Mutating a nanobody against a Tetracyclin repressor-like protein

The target is the Tetracyclin repressor-like C-terminal domain-containing protein from Eubacteriales.

Target sequence: MSSFEQAPGKEQGARLLELLLQSLEQWQKVSSRPDAVACAAFLHGQIYGLATALRLFFPGPGNLGEQAALALRPLLTQHHCDCAPANKKGDL

Starting nanobody sequence: QVQLQESGGGLVQAGGSLRLSCAASGNISSIRNLGWYRQAPGKEREFVAAIYLKSITNYADSVKGRFTISRDNAKNTVYLQMNSLKPEDTAVYYCASDSLTYWGQGTQVTVSS

All structures and outcomes here are computed rather than measured, with each effect drawn from a comparison of predicted interfaces.

Can I order I56A+T101Q (numbered sequentially along the chain) without worrying about losing binding?

Prediction: No, binding is expected to drop sharply against the parent, the best design so far. In the binder, Ile56 of CDR2 rests against target Leu21, while Thr101 of CDR3 has no steady partner. The mutant cannot be placed on the target with confidence. Alanine may be too short to cover the leucine, but the two mutations cannot be judged separately, and neither is kept.

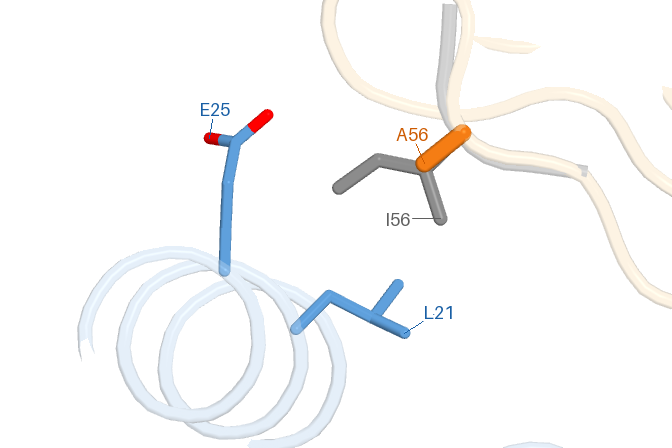
Binder mutation I56A, with the old side chain in gray, the new one in orange, and target Leu21 and Glu25 in blue. Throughout, dashed lines are the polar contacts of just the one model drawn; only those that persist from model to model count as bonds in the text.

Does S99F leave binding unchanged?

Prediction: No, predicted binding goes far down. Binder Ser99, in CDR3, lies against target Glu11 and hydrogen bonds to it. With phenylalanine there, no reliable complex emerges. The ring cannot donate that hydrogen bond and is probably too bulky for this polar spot, so the parent keeps its serine.

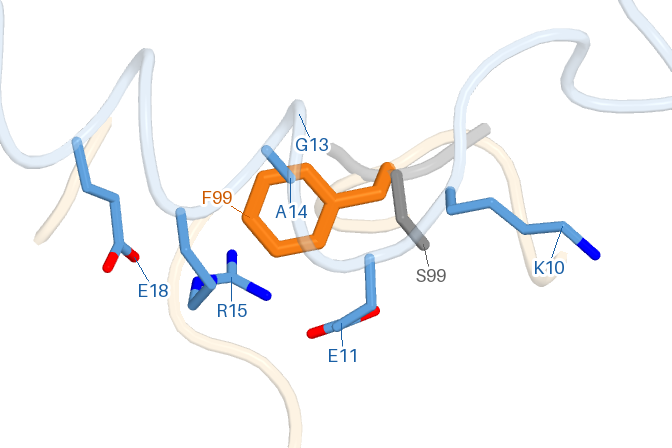
S99F near target Lys10, Glu11, Ala14, Arg15 and Glu18.

Does L100I make this binder stickier to the target?

Prediction: No, it is modelled as much less sticky. Binder Leu100, in CDR3, only grazes the target loop at Gly62 and Asn63, and isoleucine does the same. Next door, however, binder Ser99 loses its hydrogen bond to target Glu11. Isoleucine branches closer to the backbone and may shift CDR3 enough to disturb its neighbor. The mutation is dropped.

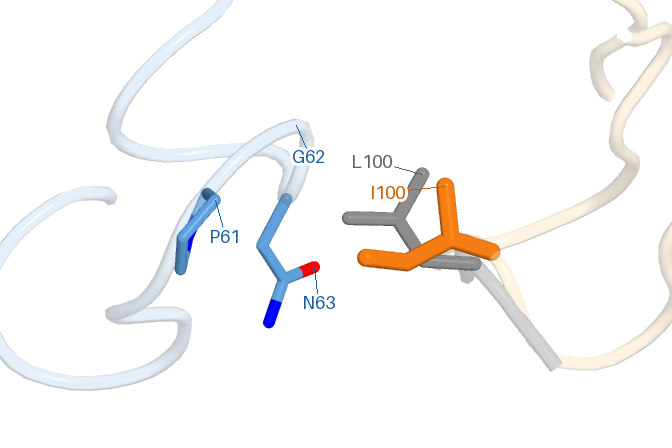
L100I beside target Pro61, Gly62 and Asn63.

Can I order Y52S+S99E without putting binding at risk?

Prediction: No, a large loss is expected. Binder Tyr52, in CDR2, sits against target Leu17 and Leu21 and hydrogen bonds to target Gln67, while binder Ser99 bonds to target Glu11. The mutant has no dependable placement and is set aside. Serine at 52 gives up a broad aromatic surface, and glutamate at 99 would bring one negative charge up to another. Either could account for the loss.

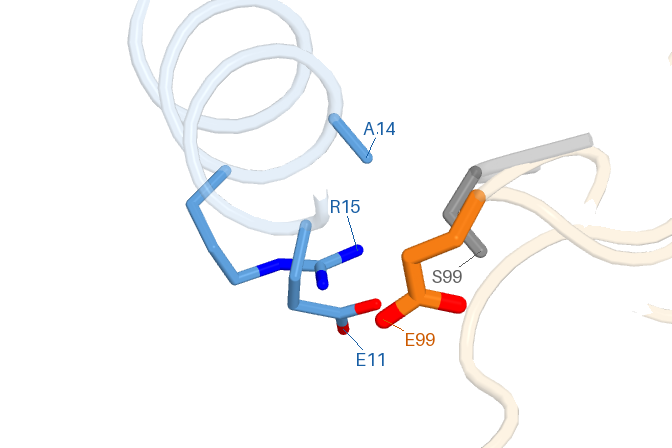
S99E with target Glu11, Ala14 and Arg15.

Does R32G+I56V leave binding unchanged?

Prediction: No, computed binding falls steeply. Binder Arg32, in CDR1, forms a salt bridge with target Glu18 and lies along target Arg15 despite their like charges. Glycine removes that side chain altogether, while valine shortens binder Ile56 where it meets target Leu21. How the mutant would sit is uncertain, as is each mutation's share of the damage. The parent stands.

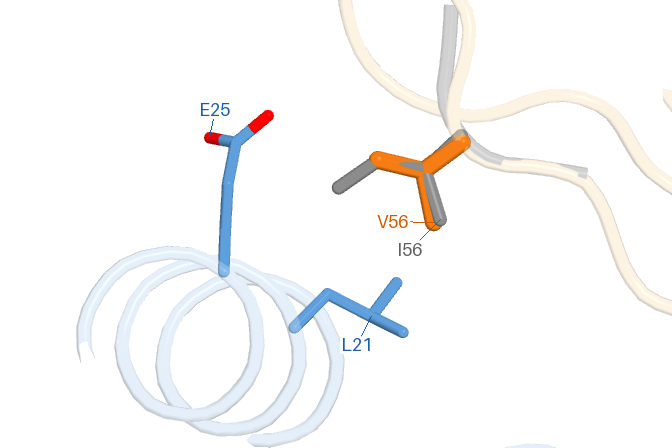
I56V near target Leu21 and Glu25.

Does Y52W+L100N make this binder stickier?

Prediction: No, it is predicted to be far less sticky. Tryptophan keeps binder position 52 aromatic, but its larger ring may not fit where tyrosine meets target Leu17, Leu21 and Gln67. Asparagine puts a polar group where binder Leu100 brushes target Gly62 and Asn63. There is no trustworthy complex to show which matters more, and both mutations are discarded.

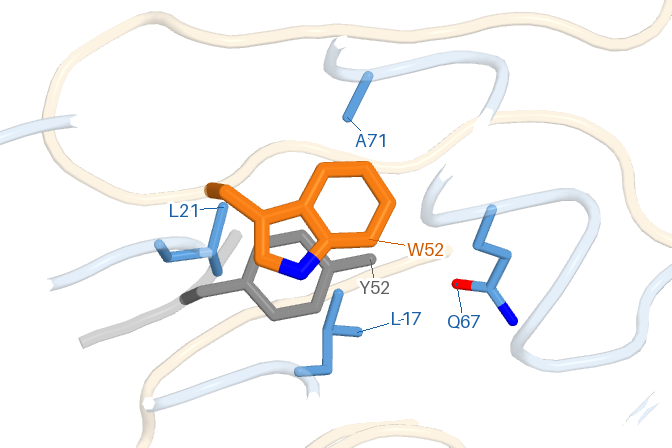
Y52W among target Leu17, Leu21, Gln67 and Ala71.

Can I order S55D+D98G without worrying about losing binding?

Prediction: No, binding is expected to drop a long way. Binder Ser55, in CDR2, makes no consistent contact, whereas binder Asp98, in CDR3, forms a salt bridge with target Arg15 while lying near the like-charged target Glu18. The mutant finds no convincing position and is not kept. Losing the bridge and loosening CDR3 with glycine is a plausible cause, though the new charge at 55 could contribute.

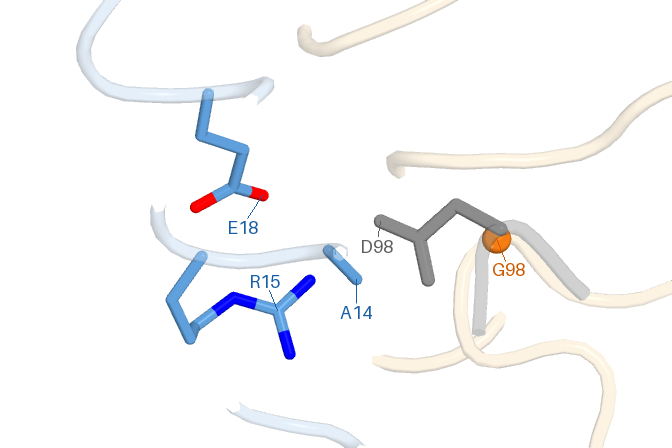
D98G beside target Ala14, Arg15 and Glu18.

Does S99L+L100N leave binding where it is?

Prediction: No, modelled binding goes down heavily. Leucine cannot reproduce the hydrogen bond from binder Ser99 to target Glu11, and asparagine replaces the binder leucine that skims the target loop. The new contacts cannot be read with confidence. As with S99F, a large hydrophobic residue may be unwelcome at 99, but this pair does not isolate that effect. The parent is retained.

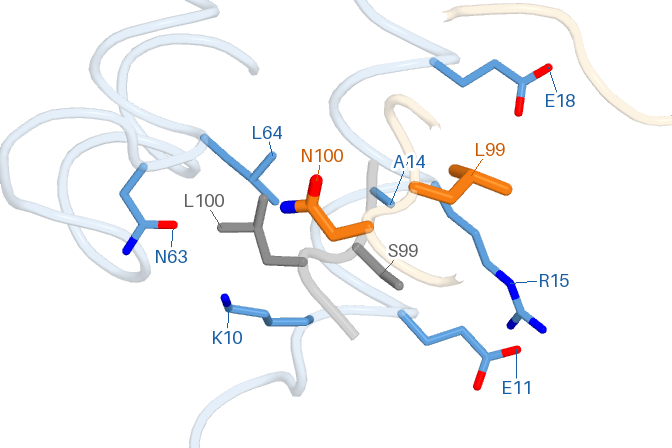
S99L+L100N with target Lys10, Glu11, Arg15, Asn63 and Leu64.

Does N33D+L53S make this binder stickier to the target?

Prediction: No, it is computed to be much less sticky. Binder Asn33, in CDR1, hydrogen bonds to target Glu18, and binder Leu53, in CDR2, leans on target Glu18 and Gln22. Aspartate would trade a hydrogen bond donor for a charge that repels the glutamate, and serine offers less surface than leucine. Both explanations are inferences, since the mutant yields no reliable complex. Neither mutation goes forward.

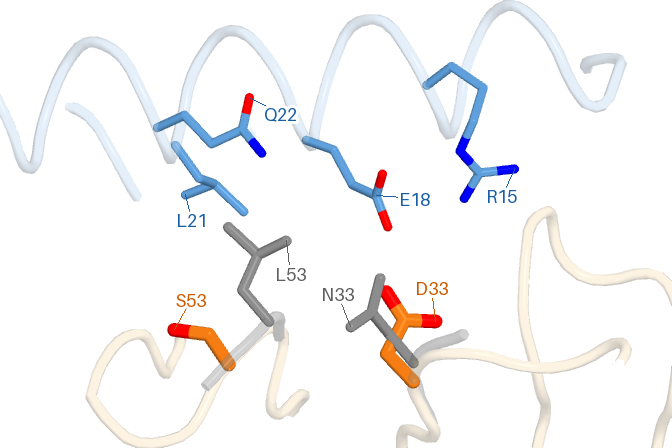
N33D+L53S near target Arg15, Glu18, Leu21 and Gln22.

Can I order Y59F without putting binding at risk?

Prediction: Yes, binding is expected to improve. Binder Tyr59, in CDR2, makes only glancing contact with target Leu70, and so does phenylalanine. The mutation removes a hydroxyl and keeps the ring, and the contacts do not explain the gain. This mutant becomes the parent, carrying Phe59 forward.

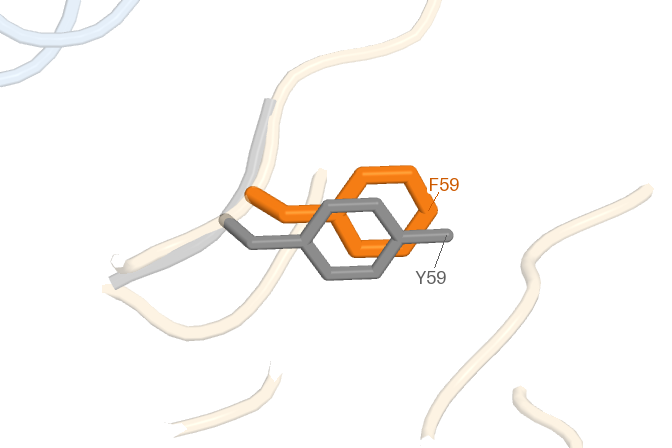
Y59F in the binder, with no target residue close enough to be drawn.

Does Y52L leave binding unchanged?

Prediction: No, predicted binding goes far down. In the parent, binder Tyr52 still touches target Leu17 and Leu21 and hydrogen bonds to target Gln67. With leucine, the binder has no dependable placement. Because this mutation comes alone, it suggests that hydrophobicity is not enough here and that tyrosine's reach and flat shape matter. The tyrosine stays.

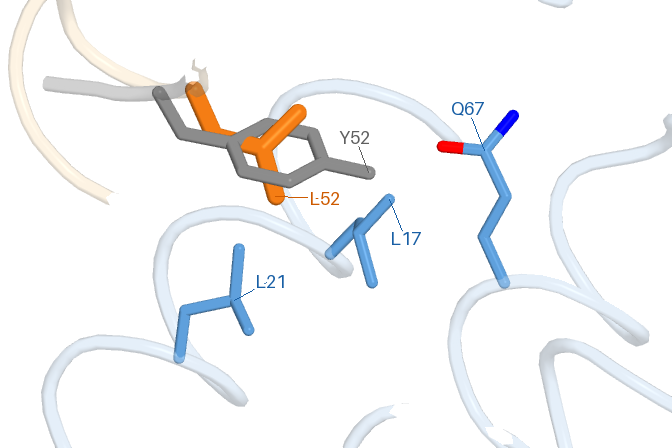
Y52L facing target Leu17, Leu21 and Gln67.

Does R32H make this binder stickier?

Prediction: No, it is modelled as far less sticky. Binder Arg32 lies against target Arg15 and Glu18 and forms a salt bridge with the latter. Histidine is shorter and mostly uncharged, so it probably cannot sustain that bridge, although the mutant's arrangement is too uncertain to confirm this. Any relief from separating two arginines seems not to compensate, and the parent is unchanged.

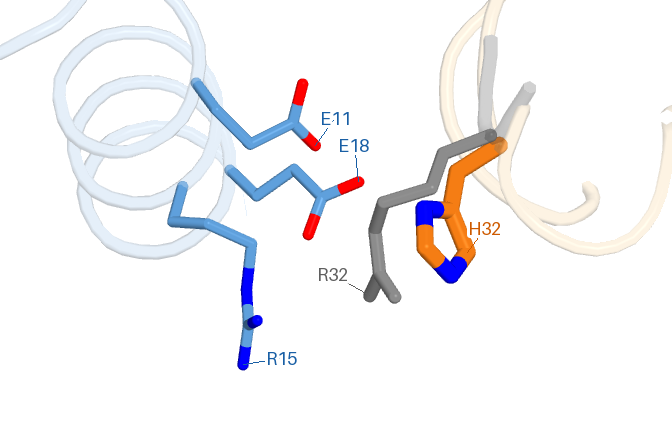
R32H with target Glu11, Arg15 and Glu18.

Can I order F59E+L100R without worrying about losing binding?

Prediction: No, a steep drop is expected. In this parent, binder Phe59 grazes target Leu70, and binder Leu100 rests on target Asn63. Both hydrophobic side chains become charged, and no credible complex results. Arginine might be repelled by nearby target Lys10, or the binder may need a ring at 59 to hold its shape. The pair is rejected without settling which.

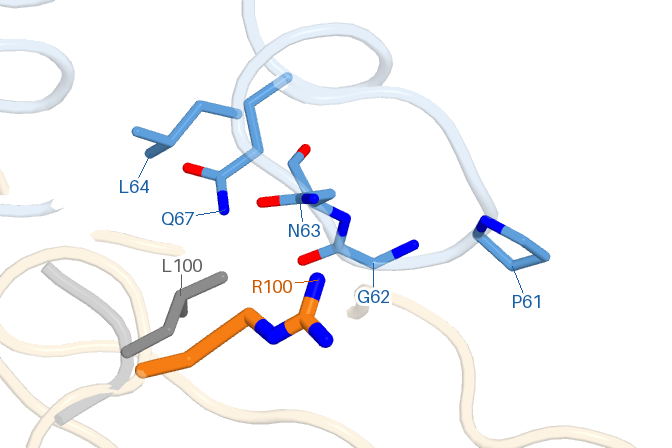
L100R beside target Pro61, Gly62, Asn63, Leu64 and Gln67.

Does L100E leave binding unchanged?

Prediction: No, computed binding goes down. Binder position 100 exchanges leucine's contact with target Asn63 for a salt bridge between glutamate and target Lys10. A new charge pair need not be a net gain, since both partners give up some contact with water to form it. Leucine's fit against the loop appears to be worth more, and the parent keeps it.

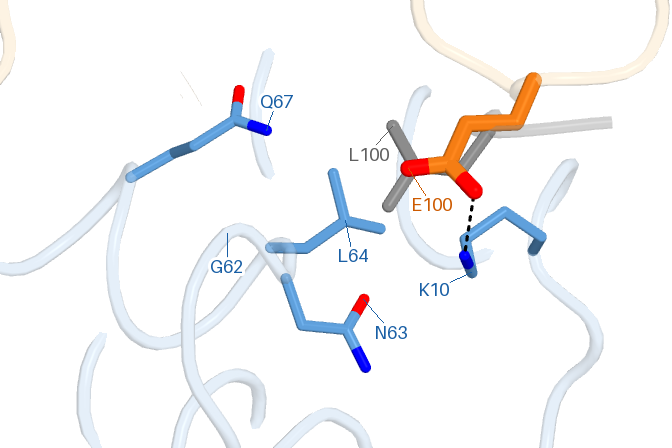
L100E with target Lys10, Gly62, Asn63, Leu64 and Gln67.

Does F59Y+L100E make this binder stickier to the target?

Prediction: No, it is predicted to be much less sticky. Binder Glu100 again pairs with target Lys10 in place of leucine's contact with target Asn63, and the restored binder Tyr59 brushes target Leu70 just as phenylalanine does. The loss is larger than with L100E alone, which supports a preference for Phe59 that the contacts still leave unexplained. The parent stands.

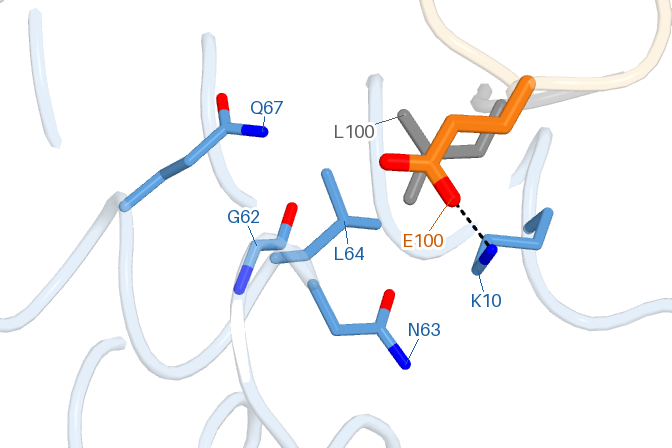
The L100E mutation of this pair, near target Lys10, Asn63 and Leu64.

Can I order S99I without putting binding at risk?

Prediction: No, binding is expected to fall sharply. In this parent, binder Ser99 nestles against target Lys10 and Glu11 and hydrogen bonds to the glutamate. The isoleucine mutant cannot be positioned reliably and is dropped. Together with S99F, it suggests that these charged neighbors are poorly served by a bulky side chain with no hydrogen bond donor.

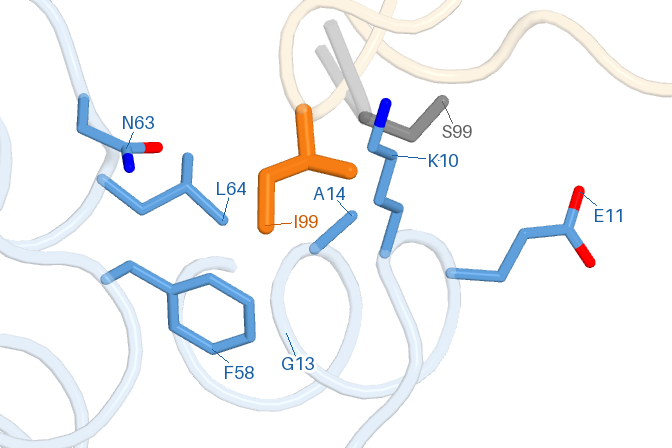
S99I among target Lys10, Glu11, Ala14, Phe58, Asn63 and Leu64.

Does Y52E+I56V leave binding where it is?

Prediction: No, modelled binding goes far down. Glutamate would put a charge where binder Tyr52 covers target Leu17 and Leu21 and bonds to target Gln67. Valine trims binder Ile56, which here touches target Leu21 and Glu25. No convincing complex forms, and neither mutation is kept. Losing the tyrosine could be enough, given Y52L, so the effect of valine itself remains unknown.

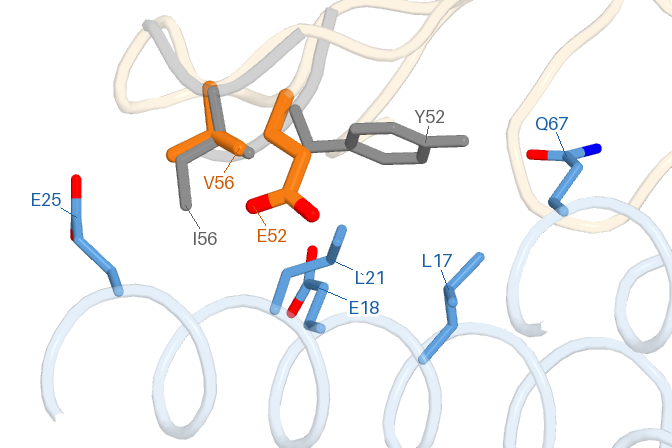
Y52E+I56V near target Leu17, Glu18, Leu21, Glu25 and Gln67.

Does L53R+S99N make this binder stickier?

Prediction: Yes, it is predicted to be stickier. Binder Asn99 keeps serine's hydrogen bond to target Glu11 and its contact with target Lys10, consistent with a preference for a small, neutral, polar residue. Binder Arg53 only skims target Glu18, where leucine lies against both Glu18 and Gln22, though its positive charge may suit this glutamate-rich helix.

Contacts also shift elsewhere. Binder Glu44 now meets target Pro61, and binder Ile56 reaches target Gln22. Binder Tyr52 gains contact with target Glu18 but loses target Leu17 and the hydrogen bond to target Gln67, while binder Asp98 leaves target Ala14. Neither mutation can be credited alone, and both are carried forward.

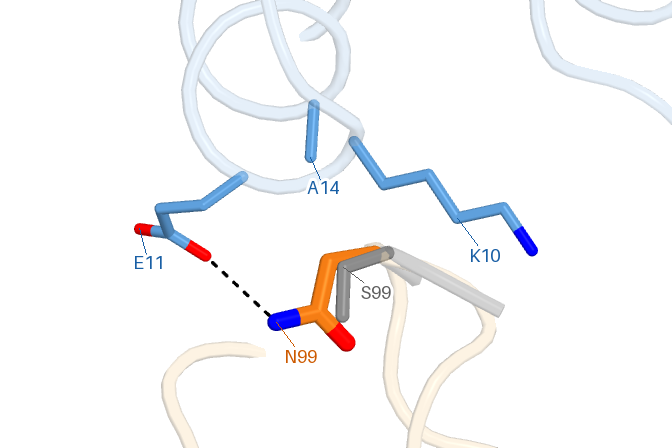
S99N beside target Lys10, Glu11 and Ala14.

The best design overall is L53R+Y59F+S99N, which has a confidently modelled interface and is predicted to bind far better than the starting nanobody.

Final sequence: QVQLQESGGGLVQAGGSLRLSCAASGNISSIRNLGWYRQAPGKEREFVAAIYRKSITNFADSVKGRFTISRDNAKNTVYLQMNSLKPEDTAVYYCASDNLTYWGQGTQVTVSS

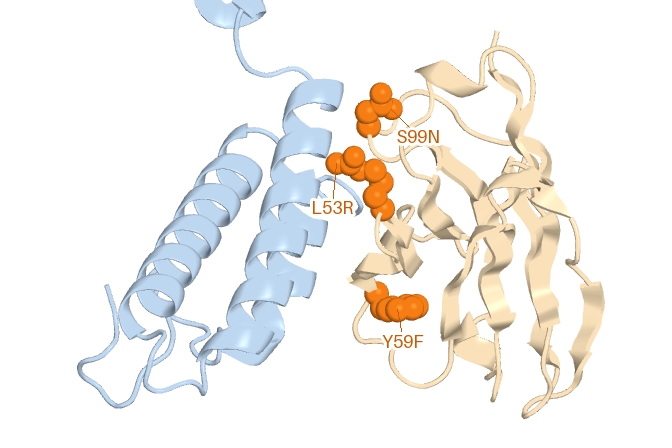
The whole final complex, with the target in pale blue, the binder in pale orange and the side chains that differ from the start as orange spheres.

The predictions favor a binder that matches the charged helical face of this target residue by residue. Binder Arg32 and Asn33 offer a positive charge and a hydrogen bond to target Glu18, and binder Asp98 offers a negative charge to target Arg15. Binder position 99 does best with a compact, neutral donor, serine or asparagine, facing target Glu11. Farther along, binder Tyr52 and Ile56 cover target Leu21 with aromatic and aliphatic surface. Single mutations support the preferences at 32, 52 and 99, while those at 33, 56 and 98 rest on contacts and paired mutations.

On the other side of the site, the modelled interface uses hydrogen bonds from binder Tyr37 and Asn58 to target Gln67, the ring of binder Phe47 against target Gln67 and Leu70, and a salt bridge from binder Asp61 to target Arg73. None of these is tested by mutation. The predictions also favor leucine at binder position 100, against target Asn63 and Leu64, and phenylalanine at 59, with Arg53 supported only in company with Asn99. They argue against large hydrophobic residues at 99, against replacing binder Tyr52 or Arg32, and against trading binder Leu100 for either its isomer or a salt bridge.